# Side-chain substitutions in a minibinder for a BolA family protein

The target is a BolA family transcriptional regulator from Pseudomonadota: MTPDQVKTLIETGLPDAQVSVTGGEGHFEARVISEAFAGQSRIKRHQMVNATVMNEITSGTLHALSIRTFTPEEADKNAS

The starting design is an 81-residue minibinder: SEPAEAERLIRAVAELPDGDAPTELRNISAMRDEVRALMRSERRLIRAGIDVPRMEAALRQAQRLDHALRNLYGDVREANQ

The predicted pose of the binder on its target:
């Protein structure tokens, strides 16, 4: 499984999200920026992202995924 | 049984309550302790040759759950700084 495949899965489940995925050596890291996270706890945000890849997690095609979530406003603060 | 415990833990993680950060961190940590205990039990059964295909699948699921909880813990902690 490749970073581009993971990115596509997340984008399909969260169509308005800006997604970047890096990875190798059995680990992927996803940075997900979406207005849908506004007003949502970190727990909820993680549940929303994990739902987009649940089949792949269950099947084992996706081995390990670390998630960072941001609203666009949060992402602007962290751009520096 | 290990399969029943795995189902309980998956539901418990999906239903983790919101709260203040110290409470969330405590609940996530307690959940990780339970998941790790399950993983130890599953590894023992696999070494004993008991229900190996089923226990190996369950162990992989528990490992994914533990990774997800570790990642969530870090995000809650960082957001509360």
């Amino acid at each position: 499984m490749t970073p581009d495949q993971v990115k596509t899965l997340i984008e399909t489940g969260l169509p308005d999200a800006q997604v970047s995925v890096t990875g190798g050596e059995g680990h992927f890291e996803a940075r997900v920026i979406s207005e849908a996270f506004a007003g949502q706890s970190r727990i909820k945000r993680h549940q929303m992202v994990n739902a987009t890849v649940m089949n792949e997690i269950t099947s084992g095609t996706l081995h390990a995924l670390s998630i960072r979530t941001f609203t666009p406003e949060e992402a602007d603060k962290n751009a520096s | 049984s290990e399969p029943a415990e795995a189902e309980r833990l998956i539901r418990a993680v999906a239903e983790l309550p919101d709260g203040d950060a110290p409470t969330e961190l405590r609940n996530i940590s307690a959940m990780r302790d339970e998941v790790r205990a399950l993983m130890r039990s599953e590894r023992r059964l696999i070494r004993a040759g008991i229900d190996v295909p089923r226990m190996e699948a369950a162990l992989r699921q528990a490992q994914r759950l533990d990774h997800a909880l570790r990642n969530l813990y870090g995000d809650v902690r960082e957001a509360n700084q």

The site on the target combines a helical face, including Arg42, Ile43, His46, Gln47, Ile57 and Thr58, with a loop at Leu62 and His63 and the strand that follows from Ala64. The binder's third helix lies across the helical face and the strand, while its first two helices and their connecting loop meet target Ser41, Ile43 and Gln47.

All structures and outcomes here are computed predictions, untested by experiment. Each trial is compared with the template, meaning the best design so far.

## Alanine 14 to threonine

Binder Ala14, in the first helix, makes a backbone hydrogen bond to target Gln47. What does threonine here do to binding?

It has essentially no predicted effect, and alanine stays. The bond persists, presumably because it does not depend on the side chain.

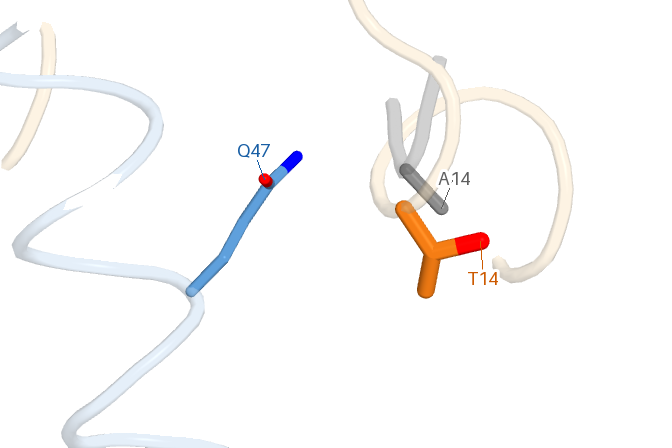
Alanine 14 to threonine beside target Gln47, with the old side chain gray, the new one orange and the target blue. Each close-up shows one of several predicted models, with close polar atoms joined by dashes; some don't hold up in repeat predictions, and the text doesn't count them.

## Leucine 16 to isoleucine

Binder Leu16, in the loop, rests against target Ile43. Is isoleucine affinity-enhancing, affinity-reducing or neutral?

Neutral, by prediction, so leucine stays. Ile16 still meets target Ile43 and adds a backbone hydrogen bond to Gln47, apparently too small a change to matter.

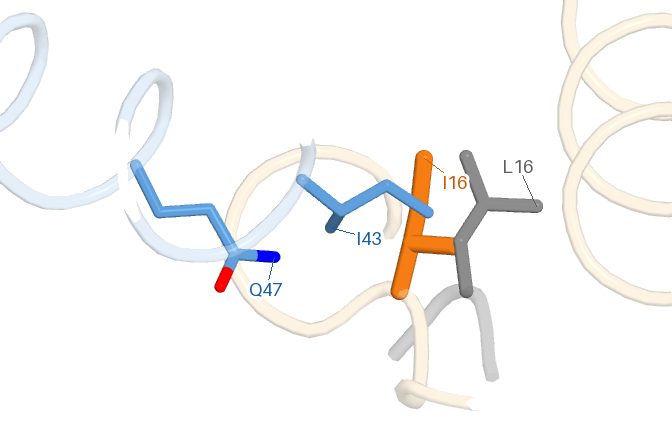
Leucine 16 to isoleucine, with target Ile43 and Gln47.

## Glutamate 24 to histidine

Binder Glu24, in the second helix, also lies against target Ile43. Does histidine give better affinity than the template has?

No, predicted affinity is poorer, and glutamate stays. The variant has no reliable placement on the target, so its contacts are unknown. Perhaps a ring fits beside target Ile43 less easily than a flexible chain.

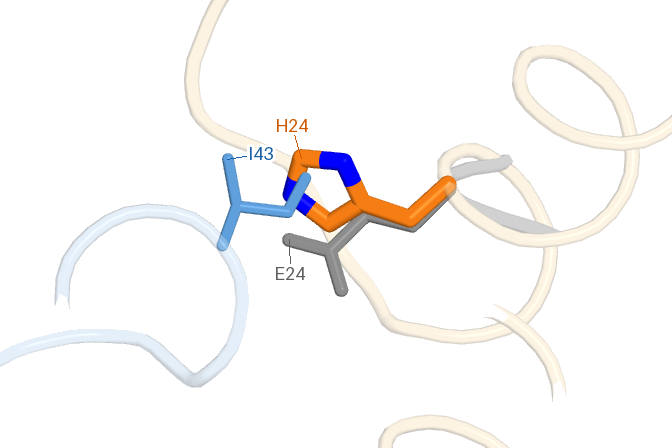
Glutamate 24 to histidine, laid onto the template's pose beside target Ile43.

## Leucine 72 to asparagine

Binder Leu72, in the third helix, nestles against target Ile43 and His46. Does asparagine weaken or strengthen binding?

It greatly weakens predicted binding and is dropped. No dependable bound arrangement emerges. A small polar amide is probably a poor replacement for leucine's hydrocarbon on this patch.

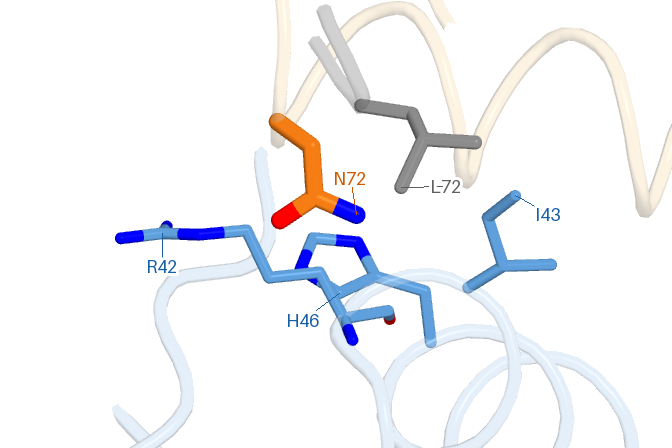
Leucine 72 to asparagine, with target Arg42, Ile43 and His46.

## Glutamine 61 to methionine

Binder Gln61, in the third helix, only grazes target Thr58. What happens to binding with methionine?

It is predicted to improve, and Met61 enters the template. Methionine settles against target Thr58, where its flexible, nonpolar chain plausibly suits the threonine methyl group better than an amide does.

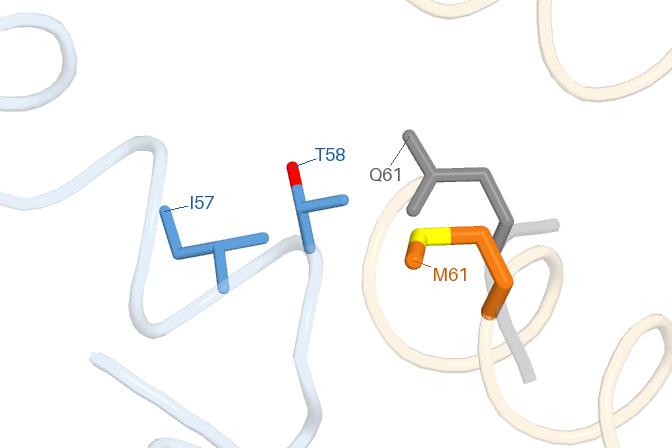
Glutamine 61 to methionine, with target Ile57 and Thr58.

## Isoleucine 10 to valine

Binder Ile10, in the first helix, has no consistent contact with the target. Should valine be classed as enhancing, reducing or neutral for affinity?

Strongly reducing, in the prediction, so isoleucine stays. The variant cannot be placed with confidence, and interface contacts do not explain why. The missing methyl group may help hold the binder's helices in register.

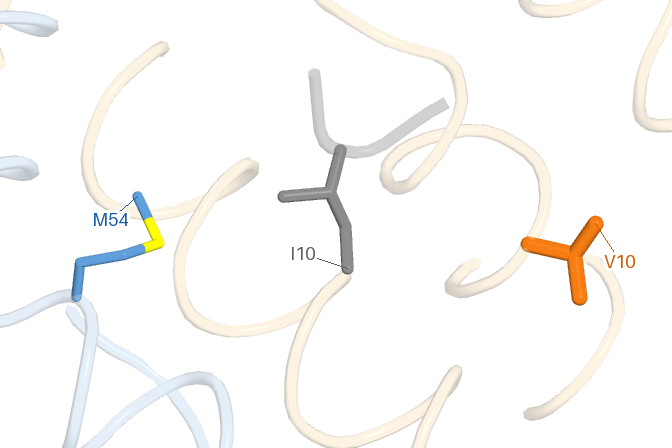
Isoleucine 10 to valine, laid onto the template's pose with target Met54.

## Leucine 72 to phenylalanine

Binder Leu72 sits against target Ile43 and His46. Does phenylalanine there give better affinity than the template has?

No, predicted affinity is far poorer, and leucine remains. The complex has no convincing arrangement. Since both a polar amide and a larger nonpolar ring fare badly, the position seems to need leucine's size and shape as well as its hydrophobicity.

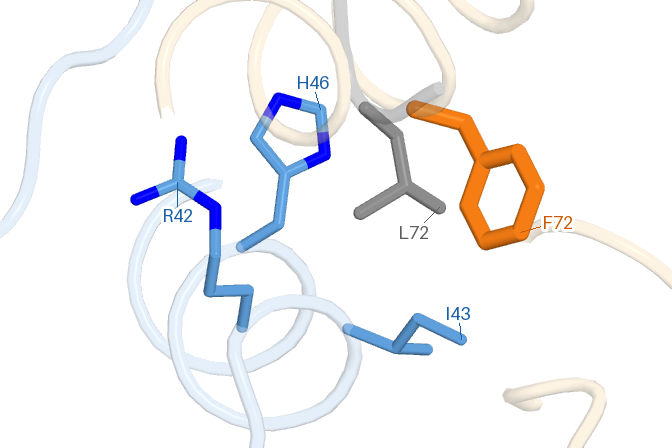
Leucine 72 to phenylalanine, with target Arg42, Ile43 and His46.

## Leucine 16 to phenylalanine

In the current template, binder Leu16 only brushes target Ile43 and Gln47. Does phenylalanine strengthen or weaken binding?

It weakens modelled binding and is set aside. Phe16 contacts target Ile43 and makes a backbone hydrogen bond to Gln47, just as isoleucine does, so the contacts do not explain the loss. The loop may accommodate an aliphatic chain more comfortably than a bulky ring.

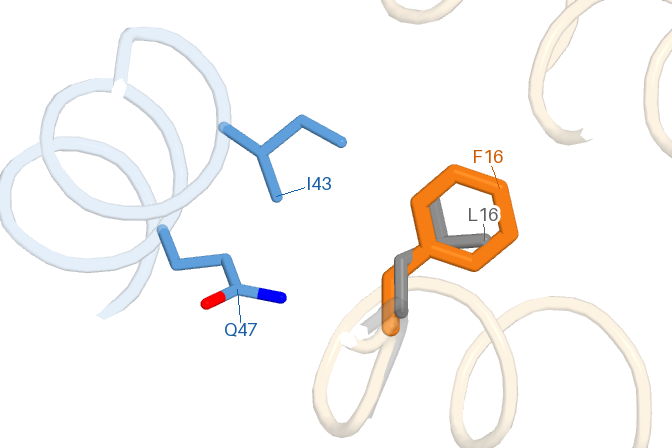
Leucine 16 to phenylalanine, with target Ile43 and Gln47.

## Glutamate 15 to arginine

Binder Glu15, in the first helix, makes glancing contact with target Gln47. How does arginine affect binding?

Predicted binding is about the same, and glutamate stays. Arg15 touches target Gln47 just as lightly, suggesting that charge matters little at this edge of the interface.

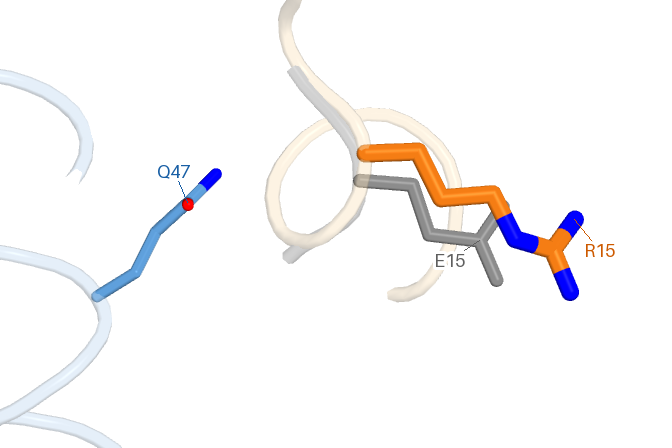
Glutamate 15 to arginine, with target Gln47.

## Asparagine 71 to histidine

Binder Asn71, in the third helix, lies against target Ser66 and hydrogen-bonds to the backbone of Ile67. Does histidine count as affinity-enhancing, affinity-reducing or neutral?

It is predicted to be sharply affinity-reducing, and asparagine stays. No trustworthy pose results. The larger ring probably cannot reproduce the short amide's bond to the target strand.

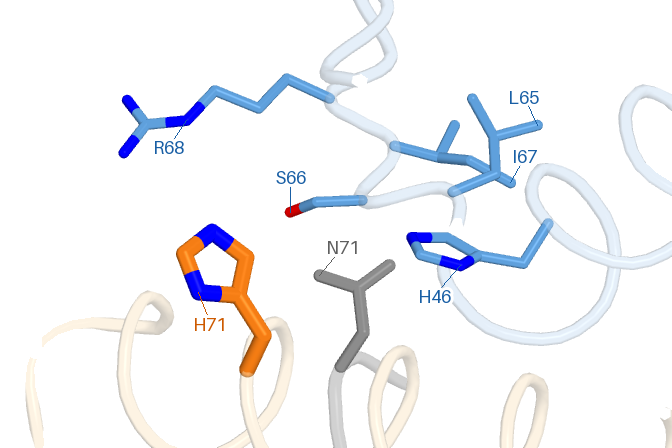
Asparagine 71 to histidine, with target His46, Leu65, Ser66, Ile67 and Arg68.

## Aspartate 75 to histidine

Binder Asp75, in the third helix, rests on target Arg42, forms a salt bridge with it and hydrogen-bonds to His46. Does histidine improve on the template's affinity?

No, computed affinity is much poorer, so aspartate stays. The variant's position on the target is uncertain. Losing the negative charge that pairs with target Arg42 is a likely cause, perhaps along with the added bulk.

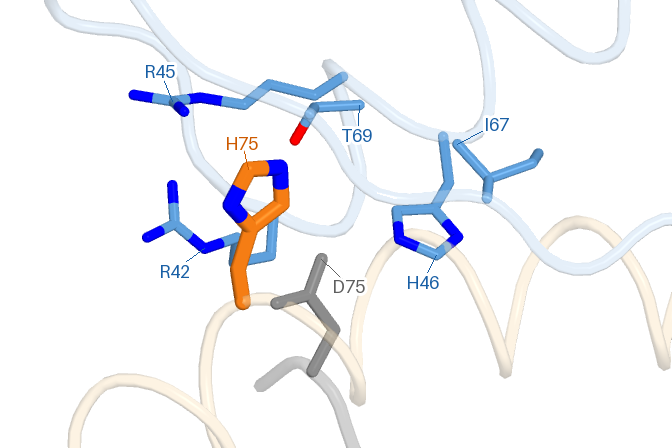
Aspartate 75 to histidine, laid onto the template's pose with target Arg42, Arg45, His46, Ile67 and Thr69.

## Glutamate 42 to serine

Binder Glu42, in the second helix, makes no lasting contact with the target. Does serine weaken or strengthen binding?

It strengthens predicted binding, and Ser42 joins Met61 in the template. Serine makes no lasting contact either, so the interface offers no explanation. An indirect effect on the binder's charge or conformation is possible.

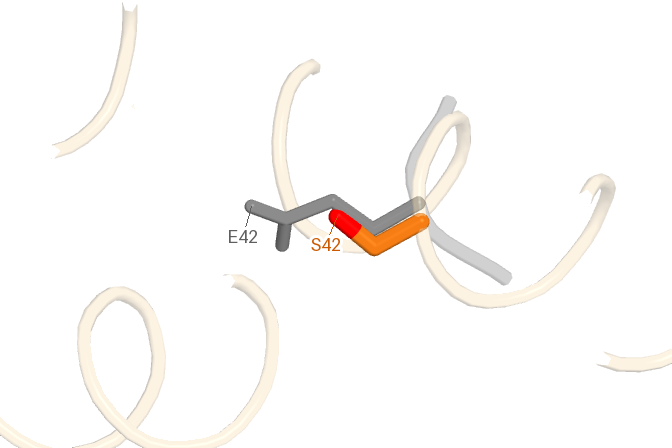
Glutamate 42 to serine, with no target residue close enough to draw.

## Methionine 61 to glutamine

Binder Met61 now lies against both target Ile57 and Thr58. What does returning to glutamine do to binding?

It impairs predicted binding, and methionine stays. Gln61 only skims target Thr58, although binder Asp75 gains packing against target His46. The exchange in both directions suggests that this patch prefers a nonpolar partner.

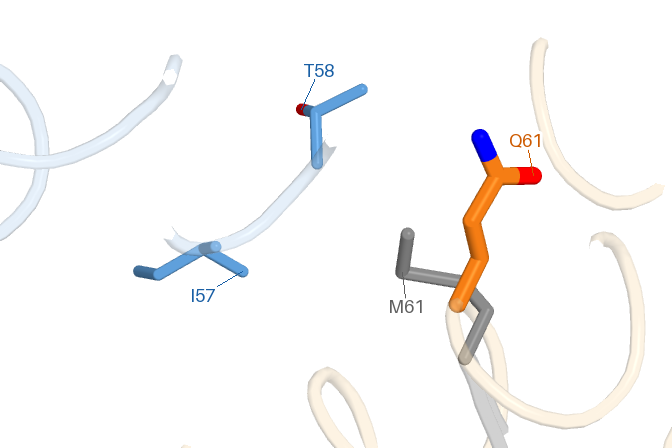
Methionine 61 to glutamine, with target Ile57 and Thr58.

## Asparagine 71 to glutamate

Binder Asn71 still contacts target Ser66 and bonds to the backbone of Ile67. Is glutamate enhancing, reducing or neutral for affinity?

Greatly reducing, by prediction, so asparagine remains. Glu71 scarcely reaches target His46 and Ser66, and the backbone bond is gone. Hydrogen bonds from binder Arg64 to the target Ile57 backbone and from binder His67 to target Ser66 also disappear. Together with the histidine trial, this suggests a need for a short amide that can both donate and accept hydrogen bonds.

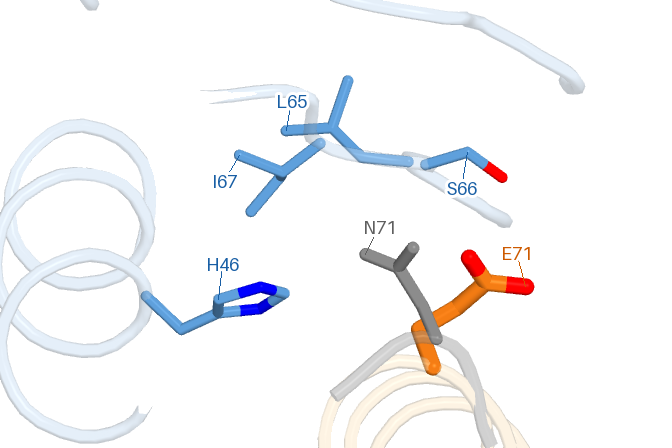
Asparagine 71 to glutamate, with target His46, Leu65, Ser66 and Ile67.

## Histidine 67 to leucine

Binder His67, in the third helix, covers target Ala64 and hydrogen-bonds to Ser66. Does leucine give better affinity than the template has?

No, expected affinity is poorer, and histidine stays. Leu67 only brushes target His63 and Ala64, and its side chain cannot hydrogen-bond. Binder Asn71 picks up a bond to target Ser66, which apparently does not make up the loss.

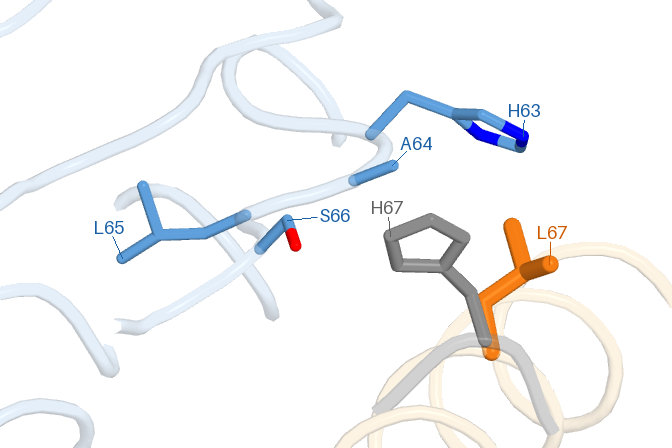
Histidine 67 to leucine, with target His63, Ala64, Leu65 and Ser66.

## Arginine 64 to phenylalanine

Binder Arg64, in the third helix, hydrogen-bonds to the backbone of target Ile57 and leans on His63. Does phenylalanine weaken or strengthen binding?

It greatly strengthens predicted binding and is kept. The ring fits among target Ile57, Leu62, His63, Ala64 and Leu65, and binder Ile10 now meets target Met54. Filling this largely nonpolar pocket probably outweighs the lost hydrogen bond.

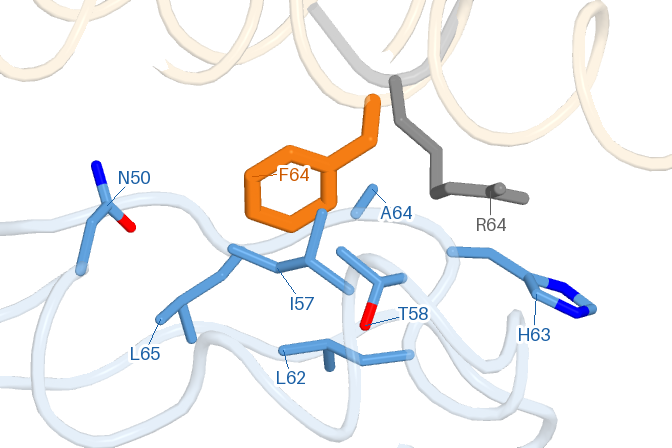
Arginine 64 to phenylalanine, with target residues including Ile57, Leu62, His63, Ala64 and Leu65.

## The design with Ser42, Met61 and Phe64

The best design overall carries glutamate 42 to serine, glutamine 61 to methionine and arginine 64 to phenylalanine. It is predicted to bind far better than the start, and its interface is modelled with confidence.

Its sequence is: SEPAEAERLIRAVAELPDGDAPTELRNISAMRDEVRALMRSSRRLIRAGIDVPRMEAALRMAQFLDHALRNLYGDVREANQ

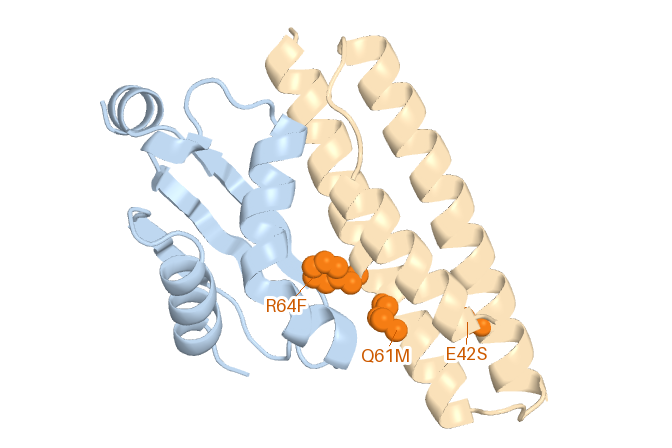
The whole final complex, with the target pale blue, the binder pale orange and the side chains that differ from the start as orange spheres.

What, then, does this target want from a binder? The predictions favor a third helix that matches the changing chemistry along the site. At one end they favor nonpolar side chains: an aromatic ring at binder position 64 for the pocket around target Ile57, Leu62 and Leu65, and methionine at binder position 61 against target Thr58. Along the target strand they favor hydrogen-bonding partners, with binder His67 meeting target Ser66 and binder Asn71 meeting the target Ile67 backbone. Farther on, binder Leu72 supplies an aliphatic fit to target Ile43 and His46, and binder Asp75 supplies a negative charge for target Arg42.

On the rest of the binder, threonine at 14, arginine at 15 and isoleucine at 16 are tolerated, and serine at 42 is favored for reasons the contacts do not reveal. The predictions argue against phenylalanine at binder positions 16 and 72, histidine at 24, 71 and 75, asparagine at 72, glutamate at 71 and leucine at 67. They also favor keeping binder Ile10 at full size, since shortening it is costly even in a template where it has no consistent contact with the target.